Student: A phenylalanine on one of the target's strands is touched by both the first and fourth helices of an 80-residue minibinder. The target is a DUF5640 domain-containing protein from Bacteroides thetaiotaomicron.

Target sequence: MSNSIGGCSSDDDDWMDLDSKHLVGTWSTGTEGTHKYLKFENDGTGYYALLNGASFLTNYLFTYEISGDNINIEITYSDDGNKLKGQKKVWECLFSKDILKIKNGSEDGTYKRVE

Starting binder: SVLEALPEVARLMRKRMANGGKKTAKEAYESMSDKEKKEFRESLKEVKESGSLDEVVKELSKSFSSEQVESFKELAEEIQ

Predicted complex (target, then binder):
């Protein structure tokens, strides 16, 4: 109980409302083994990559919108000859200052803010 | 780390060449904002220093033409 000053929330789990200003930035599940990389930009575009070590397994560009606790995306370019282009996904999230948890889809995981 | 630099280089090339319609890596680089240019140069330097440039080339080759990939190699040699 010694120090909770670093947190902004007084809620029971430190989660906050999803908003575009705080979502913008770079997020990663780590760098060991199979890991996931997300970047959200302030112009409504983003990027997802799945890597195994230094090898890319998949990656794509997308546009996104926030709707409540969800991030709605549409893929605009994919590395497989655009097989995913036009695909829409809805990511259900838990969100805090430095943690983004995506609960569903192949992009699921707990992401930490990179810088 | 190089593992964060690799996706950043790939992201910016794809953003500007694939979605941005630029025909060469040099045109893509010139279309970047000052912030994007800095990110690209720093990430590319880390990729080159780690010996991982071939991984980016391999990834770009999946969907870019041989001319586009060659333009990326030329750009990588020009950028310090």
């Amino acid at each position: 109980m010694s120090n909770s000053i670093g947190g902004c929330s007084s809620d029971d789990d430190d989660w906050m409302d999803l908003d575009s200003k705080h979502l913008v930035g770079t997020w990663s599940t780590g760098t060991e083994g199979t890991h996931k990389y997300l970047k959200f930009e302030n112009d409504g575009t983003g990027y997802y990559a799945l890597l195994n070590g230094a090898s890319f397994l998949t990656n794509y560009l997308f546009t996104y919108e926030i709707s409540g606790d969800n991030i709605n995306i549409e893929i605009t370019y994919s590395d497989d000859g655009n097989k995913l282009k036009g695909q829409k996904k809805v990511w259900e999230c838990l969100f805090s200052k430095d943690i983004l948890k995506i609960k569903n889809g192949s992009e699921d995981g707990t992401y930490k803010r990179v810088e | 780390s190089v593992l964060e630099a690799l996706p950043e280089v790939a992201r910016l090339m794809r953003k500007r060449m694939a979605n941005g319609g630029k025909k060469t890596a040099k045109e893509a680089y010139e279309s970047m904002s000052d912030k994007e240019k800095k990110e690209f140069r720093e990430s590319l330097k880390e990729v080159k220093e780690s010996g991982s440039l071939d991984e980016v080339v391999k990834e770009l080759s999946k969907s870019f033409s041989s001319e586009q990939v060659e333009s990326f190699k030329e750009l990588a040699e020009e950028i310090q």

How does the binder sit around that residue, Phe56?

Tutor: Helix 1 lies across the target's strands, reaching from Thr31 past Phe56 to Tyr77, while helix 4 meets Phe56, Tyr77 and the loop residue Asp79. All structures here, and all effects of changing the sequence, come from computation rather than measurement. Each trial alters the binder and is compared with the baseline, the best design so far.

Student: What comes of leucine in place of Asn19, with asparagine in place of Ser63?

Tutor: The pair is predicted to stabilize the complex and enters the baseline. In helix 1, Leu19 trades a hydrogen bond to the target's Thr76 for packing against Leu61, Thr76 and Tyr77, a largely nonpolar patch. In helix 4, Asn63 keeps serine's hydrogen bond to Tyr77, packs against that ring and Asp79, and bonds to the Asp79 backbone. Either substitution could be responsible.

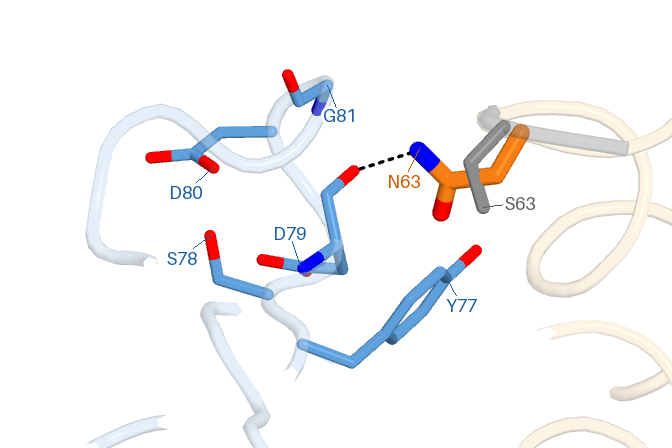
Asparagine in place of Ser63 near the target's Tyr77 and Asp79, with the old side chain gray, the new one orange and target residues blue. Here and below, any dashes link polar atoms that lie close in one sampled model; a bond that most other predictions lack is treated as absent in the text.

Student: What about glutamate in place of Lys15?

Tutor: It is predicted to destabilize the complex greatly. This helix 1 lysine forms a salt bridge with the target's Glu41, so reversing its charge plausibly brings repulsion. The variant has no reliable placement in which to check that.

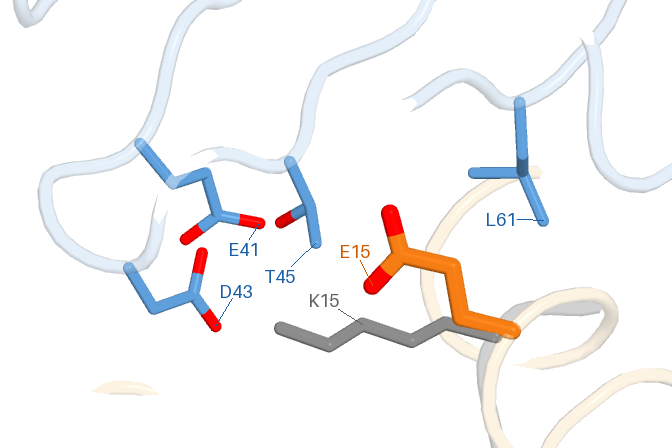
Glutamate in place of Lys15, overlaid on the earlier pose, near the target's Glu41 and Asp43.

Student: And isoleucine in place of Lys15, with tyrosine in place of Ala18?

Tutor: Strong destabilization is predicted, again without a trustworthy pose. Isoleucine cannot pair with the target's Glu41, and tyrosine may be too bulky where the small alanine meets the target's Tyr77. Their effects cannot be separated.

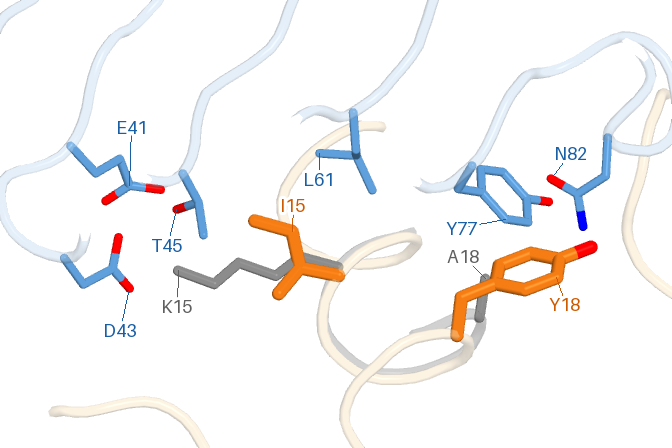
Isoleucine in place of Lys15 and tyrosine in place of Ala18, overlaid on the earlier pose, near the target's Glu41 and Tyr77.

Student: How does arginine in place of Glu59 fare?

Tutor: It is predicted to destabilize the complex severely. In helix 4, it turns a like-charge encounter with the target's Asp79 into a salt bridge and bonds to the Phe56 backbone, which looks attractive. But the hydrogen bond to the target's Asn59 goes, and the binder's Lys15 and Leu19 lose Glu41 and Tyr77 respectively. The long side chain may shift the whole binder.

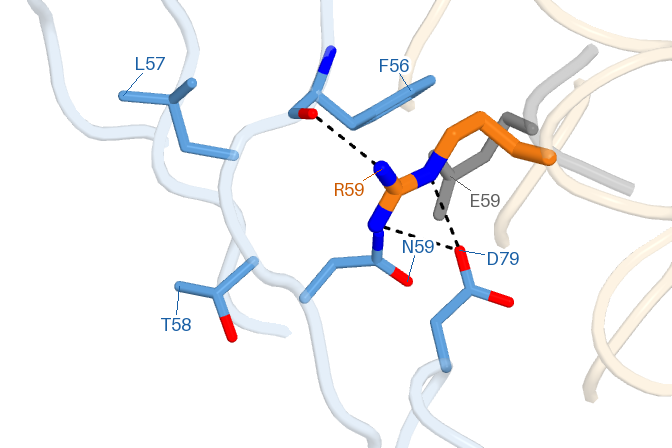
Arginine in place of Glu59, near the target's Phe56, Asn59 and Asp79.

Student: What does glutamine in place of Lys15 do?

Tutor: The prediction is a less stable complex. The salt bridge to the target's Glu41 disappears, and glutamine only grazes Thr45 and Leu61. Positive charge seems useful here in this baseline.

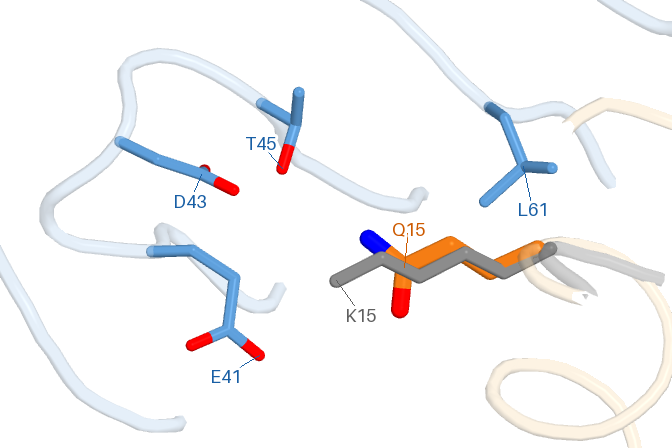
Glutamine in place of Lys15, near the target's Glu41, Thr45 and Leu61.

Student: Suppose we have tryptophan in place of Pro7 and arginine in place of Lys15?

Tutor: Together they are predicted to destabilize the complex sharply, and no dependable pose emerges. Pro7, in helix 1, fits against the target's Tyr37 and Leu51, where tryptophan may lack room. Arginine keeps the charge that pairs with Glu41, but its own effect is unknown.

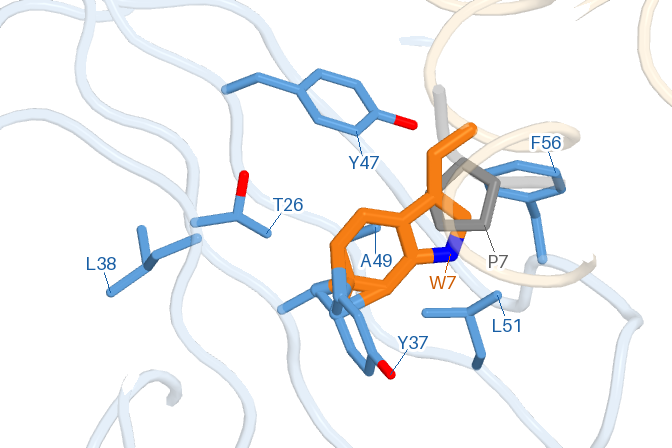
Tryptophan in place of Pro7, near the target's Tyr37, Leu51 and Phe56.

Student: What of isoleucine in place of Leu3, with arginine in place of Glu59?

Tutor: A large loss of stability is predicted. Near the start of helix 1, Ile3 keeps the target's Thr31 and Gly53 but exchanges Ala54 for His35. Arg59 again pairs with Asp79, while the binder's Lys15 and Leu19 lose the same contacts as before. Since arginine alone does comparable harm, it is the likelier cause.

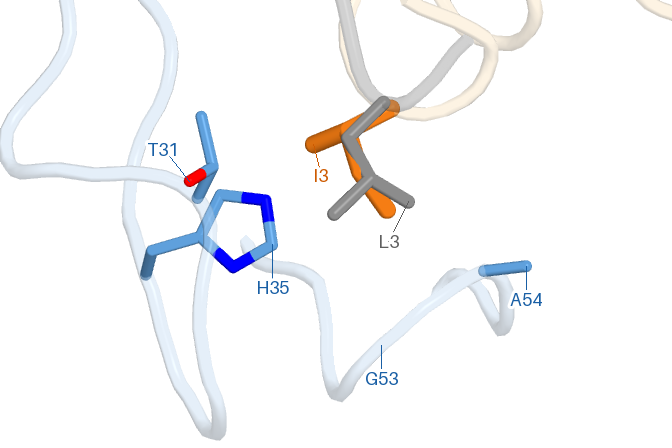
Isoleucine in place of Leu3, near the target's Thr31, His35, Gly53 and Ala54.

Student: And valine in place of Leu6, with serine in place of Glu55?

Tutor: This pair is predicted to destabilize the complex. In helix 1, the shorter valine still touches the target's Phe56 but no longer reaches Ala54. In helix 4, serine packs against that alanine, which glutamate only brushes. Reduced nonpolar coverage may matter, though neither substitution is isolated.

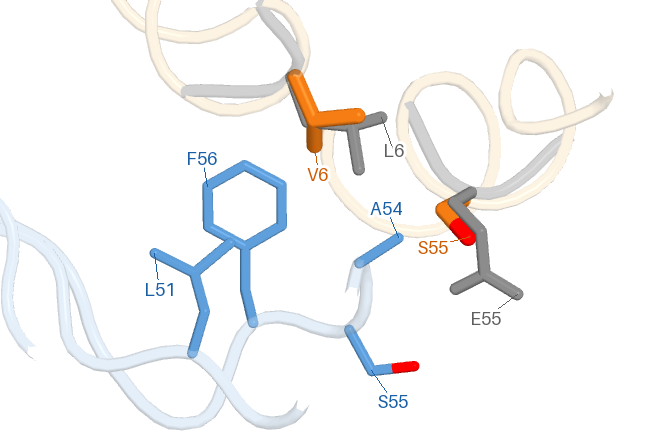
Valine in place of Leu6 and serine in place of Glu55, near the target's Ala54 and Phe56.

Student: How about tryptophan in place of Leu3?

Tutor: Destabilization is predicted. Tryptophan meets the same target loop residues as leucine, Thr31, Gly53 and Ala54, and the binder's Glu4 even gains packing against Tyr37. The contacts do not explain the loss.

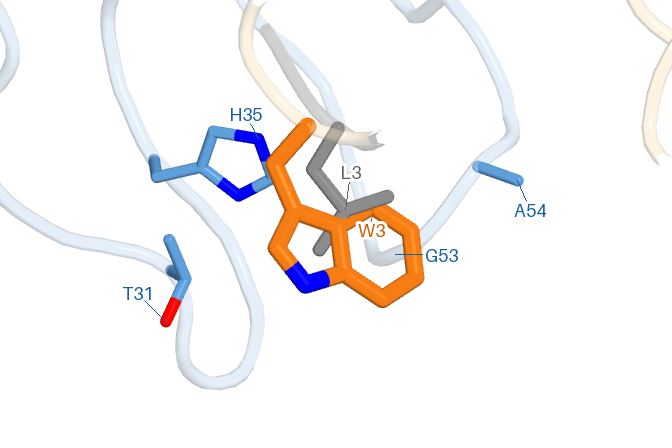
Tryptophan in place of Leu3, near the target's Thr31, Gly53 and Ala54.

Student: What happens with arginine in place of Lys62?

Tutor: Predicted stability is essentially unchanged, so lysine stays. Either side chain offers a positive charge from helix 4 and forms a salt bridge with the target's Asp79.

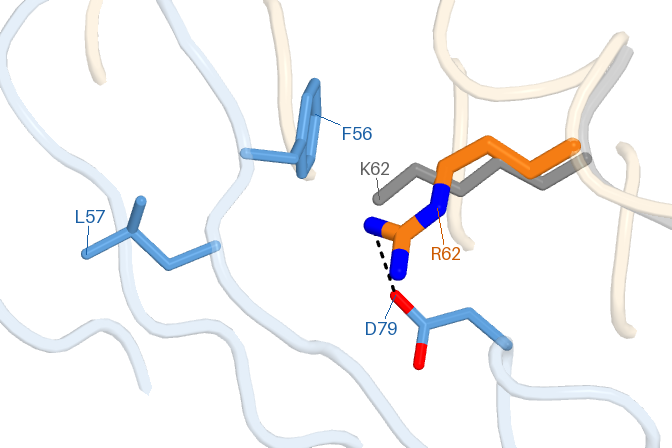
Arginine in place of Lys62, near the target's Phe56 and Asp79.

Student: And glutamine in place of Glu55?

Tutor: It is predicted to leave the complex about as stable, and is not kept. Glutamate lightly touches the target's Ala54 and Ser55, while glutamine packs against Ala54. The charge seems to matter little at this edge.

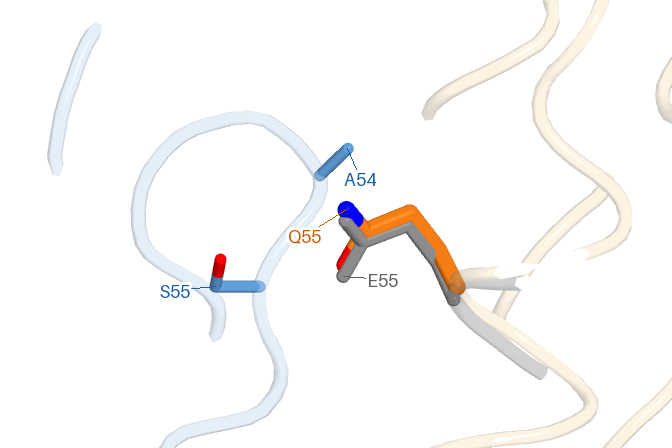
Glutamine in place of Glu55, near the target's Ala54 and Ser55.

Student: What follows from leucine in place of Pro7?

Tutor: That is predicted to destabilize the complex. Leucine keeps the target's Tyr37 and Leu51 and adds Phe56, but the binder's Leu6 loses Ala54, Ala10 loses Phe56, and Leu19 loses Tyr77. A larger side chain may prop helix 1 away from the surface.

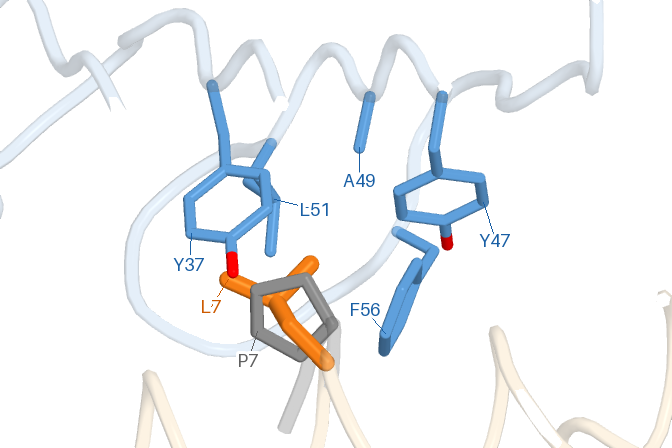
Leucine in place of Pro7, near the target's Tyr37, Leu51 and Phe56.

Student: What about tyrosine in place of Arg11?

Tutor: The substitution is predicted to stabilize the complex and joins the baseline. Arginine, midway along helix 1, pairs with the target's Glu41 but sits near the positive Lys39. Tyrosine keeps the packing against Lys39 and Tyr47, adds Leu61 and hydrogen-bonds to Glu41, so a neutral ring seems to suit this mixed surface. The binder's Glu4 also gains a hydrogen bond to Ser28. Lys15 loses its salt bridge, so that link is evidently not indispensable.

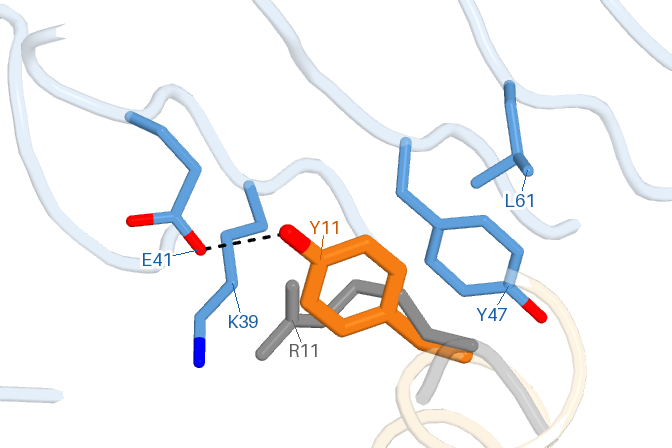
Tyrosine in place of Arg11, near the target's Lys39, Glu41, Tyr47 and Leu61.

Student: How does histidine in place of Leu3 do?

Tutor: No real change in stability is predicted, so leucine remains. Histidine gives up the target's Ala54, touches His35 and hydrogen-bonds to the backbone at Thr31 and Gly53. The binder's Lys15 regains Glu41 while Glu4 loses Ser28, and these exchanges may cancel.

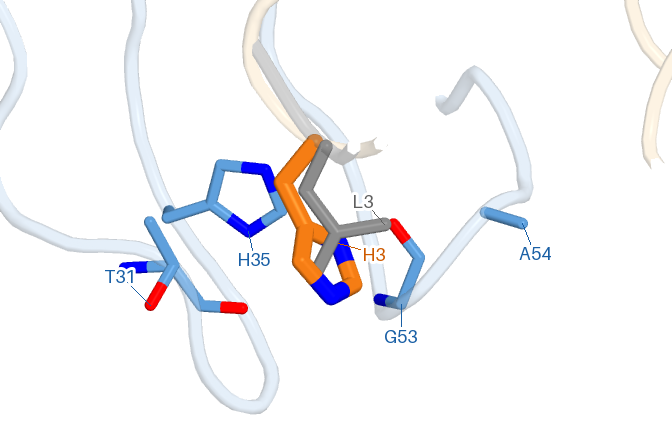
Histidine in place of Leu3, near the target's Thr31, His35 and Gly53.

Student: And tyrosine in place of Ser1?

Tutor: The complex is predicted to be destabilized. Serine, at the binder's tip, only skims the target's Thr31, and tyrosine finds no lasting partner. So small a contact change leaves the result unexplained.

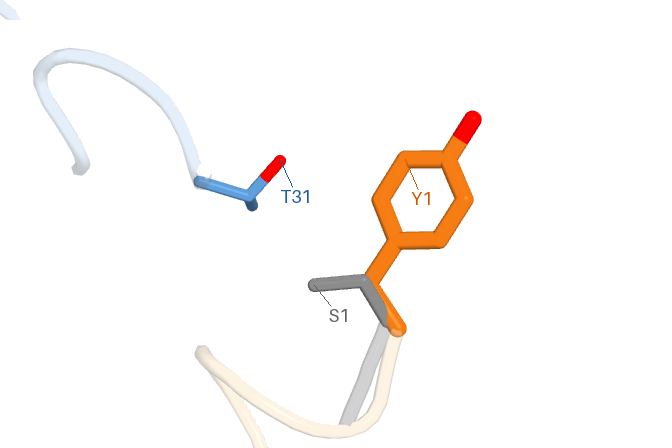
Tyrosine in place of Ser1, near the target's Thr31.

Student: What comes of methionine in place of Leu6, with glutamine in place of Asn63?

Tutor: They are predicted to destabilize the complex greatly. Methionine holds the target's Ala54 and Phe56 but loses Leu51, while glutamine reproduces asparagine's contacts with Tyr77 and Asp79. Both are more flexible and may cost more to hold still, but the contacts hardly account for such a drop.

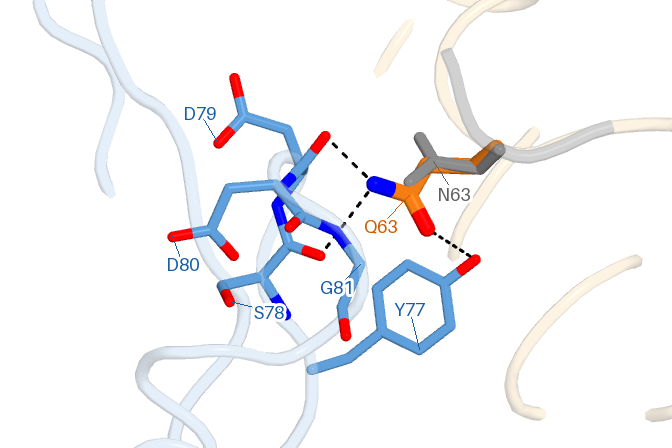
Glutamine in place of Asn63, near the target's Tyr77 and Asp79.

Student: And aspartate in place of Glu8, with tyrosine in place of Asn63?

Tutor: The predicted result is a far less stable complex. In helix 1, aspartate preserves the hydrogen bond to the target's Tyr37 and the salt bridge with Lys39. Tyrosine packs along the target's Tyr77, Ser78 and Asp79 but loses asparagine's hydrogen bonds. That makes it a suspect, though aspartate, a poorer helix former, could contribute.

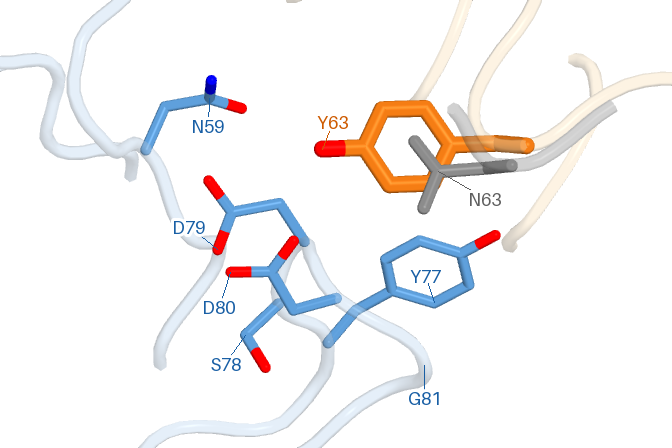
Tyrosine in place of Asn63, near the target's Tyr77, Ser78 and Asp79.

Student: What does histidine in place of Arg14 do?

Tutor: It is predicted to stabilize the complex and is carried into the baseline. Arginine, in helix 1, packs against the target's Tyr77 and hydrogen-bonds to Asn59, whereas histidine both packs against and bonds to Tyr77. The compact ring may let helix 4 settle closer: the binder's Glu59 gains packing against Asn59 and Asp79, and Glu55 bonds to Ser55, although Asn63 loses its bond to the Asp79 backbone.

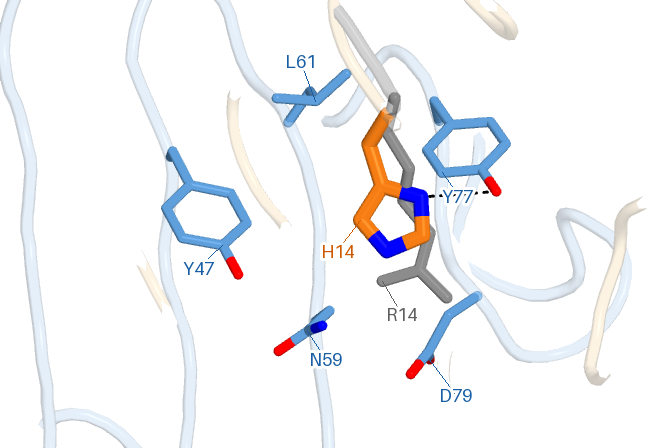
Histidine in place of Arg14, near the target's Asn59 and Tyr77.

Student: What about glutamine in place of Glu8?

Tutor: Stability is predicted to stay much the same, so glutamate is retained. Glutamine still bonds to the target's Tyr37 and swaps the Lys39 salt bridge for a hydrogen bond, which appears to suffice.

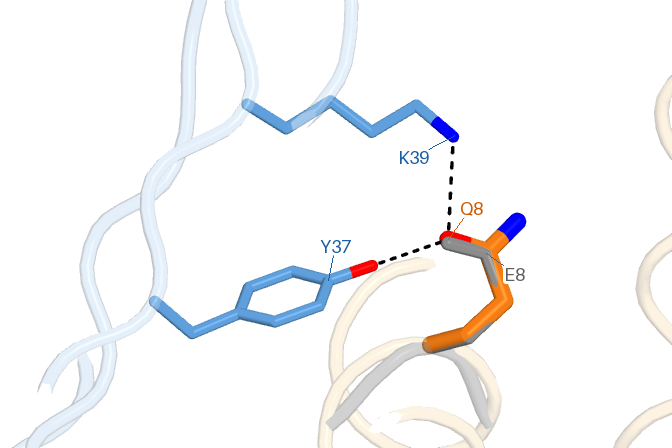
Glutamine in place of Glu8, near the target's Tyr37 and Lys39.

Student: Which design comes out best overall?

Tutor: The one carrying Tyr11, His14, Leu19 and Asn63. Its modelled interface is confident, and its complex is predicted to be far more stable than the starting one.

Final binder: SVLEALPEVAYLMHKRMALGGKKTAKEAYESMSDKEKKEFRESLKEVKESGSLDEVVKELSKNFSSEQVESFKELAEEIQ

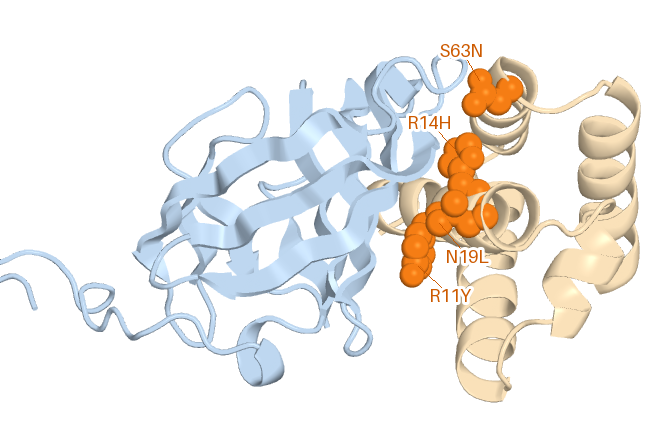
The whole final complex, with the target pale blue, the binder pale orange and side chains that differ from the start as orange spheres.

Student: So what does this target want from a binder?

Tutor: The predictions favor close, modestly sized packing around the target's Leu51, Ala54 and Phe56, supplied by the binder's Leu6, Pro7 and Ala10, with leucine or histidine at position 3. They favor a neutral, hydrogen-bonding ring at binder position 11, between the target's Lys39 and Glu41, and glutamate or glutamine at position 8 for Tyr37 and Lys39. The target's Tyr77 is best surrounded by the binder's His14, Ala18, Leu19 and Asn63, although the last two are supported as a pair. Lysine or arginine at position 62 suits the target's Asp79.

They disfavor large aromatics at binder positions 1 and 3, leucine at 7, and glutamate or glutamine at 15, where lysine is the safest choice. Larger residues at 63 are suspect, though seen only in combinations. Position 59 does better with glutamate than arginine despite the nearby Asp79: an appealing new contact is worth little if the rest of the interface loosens to make it.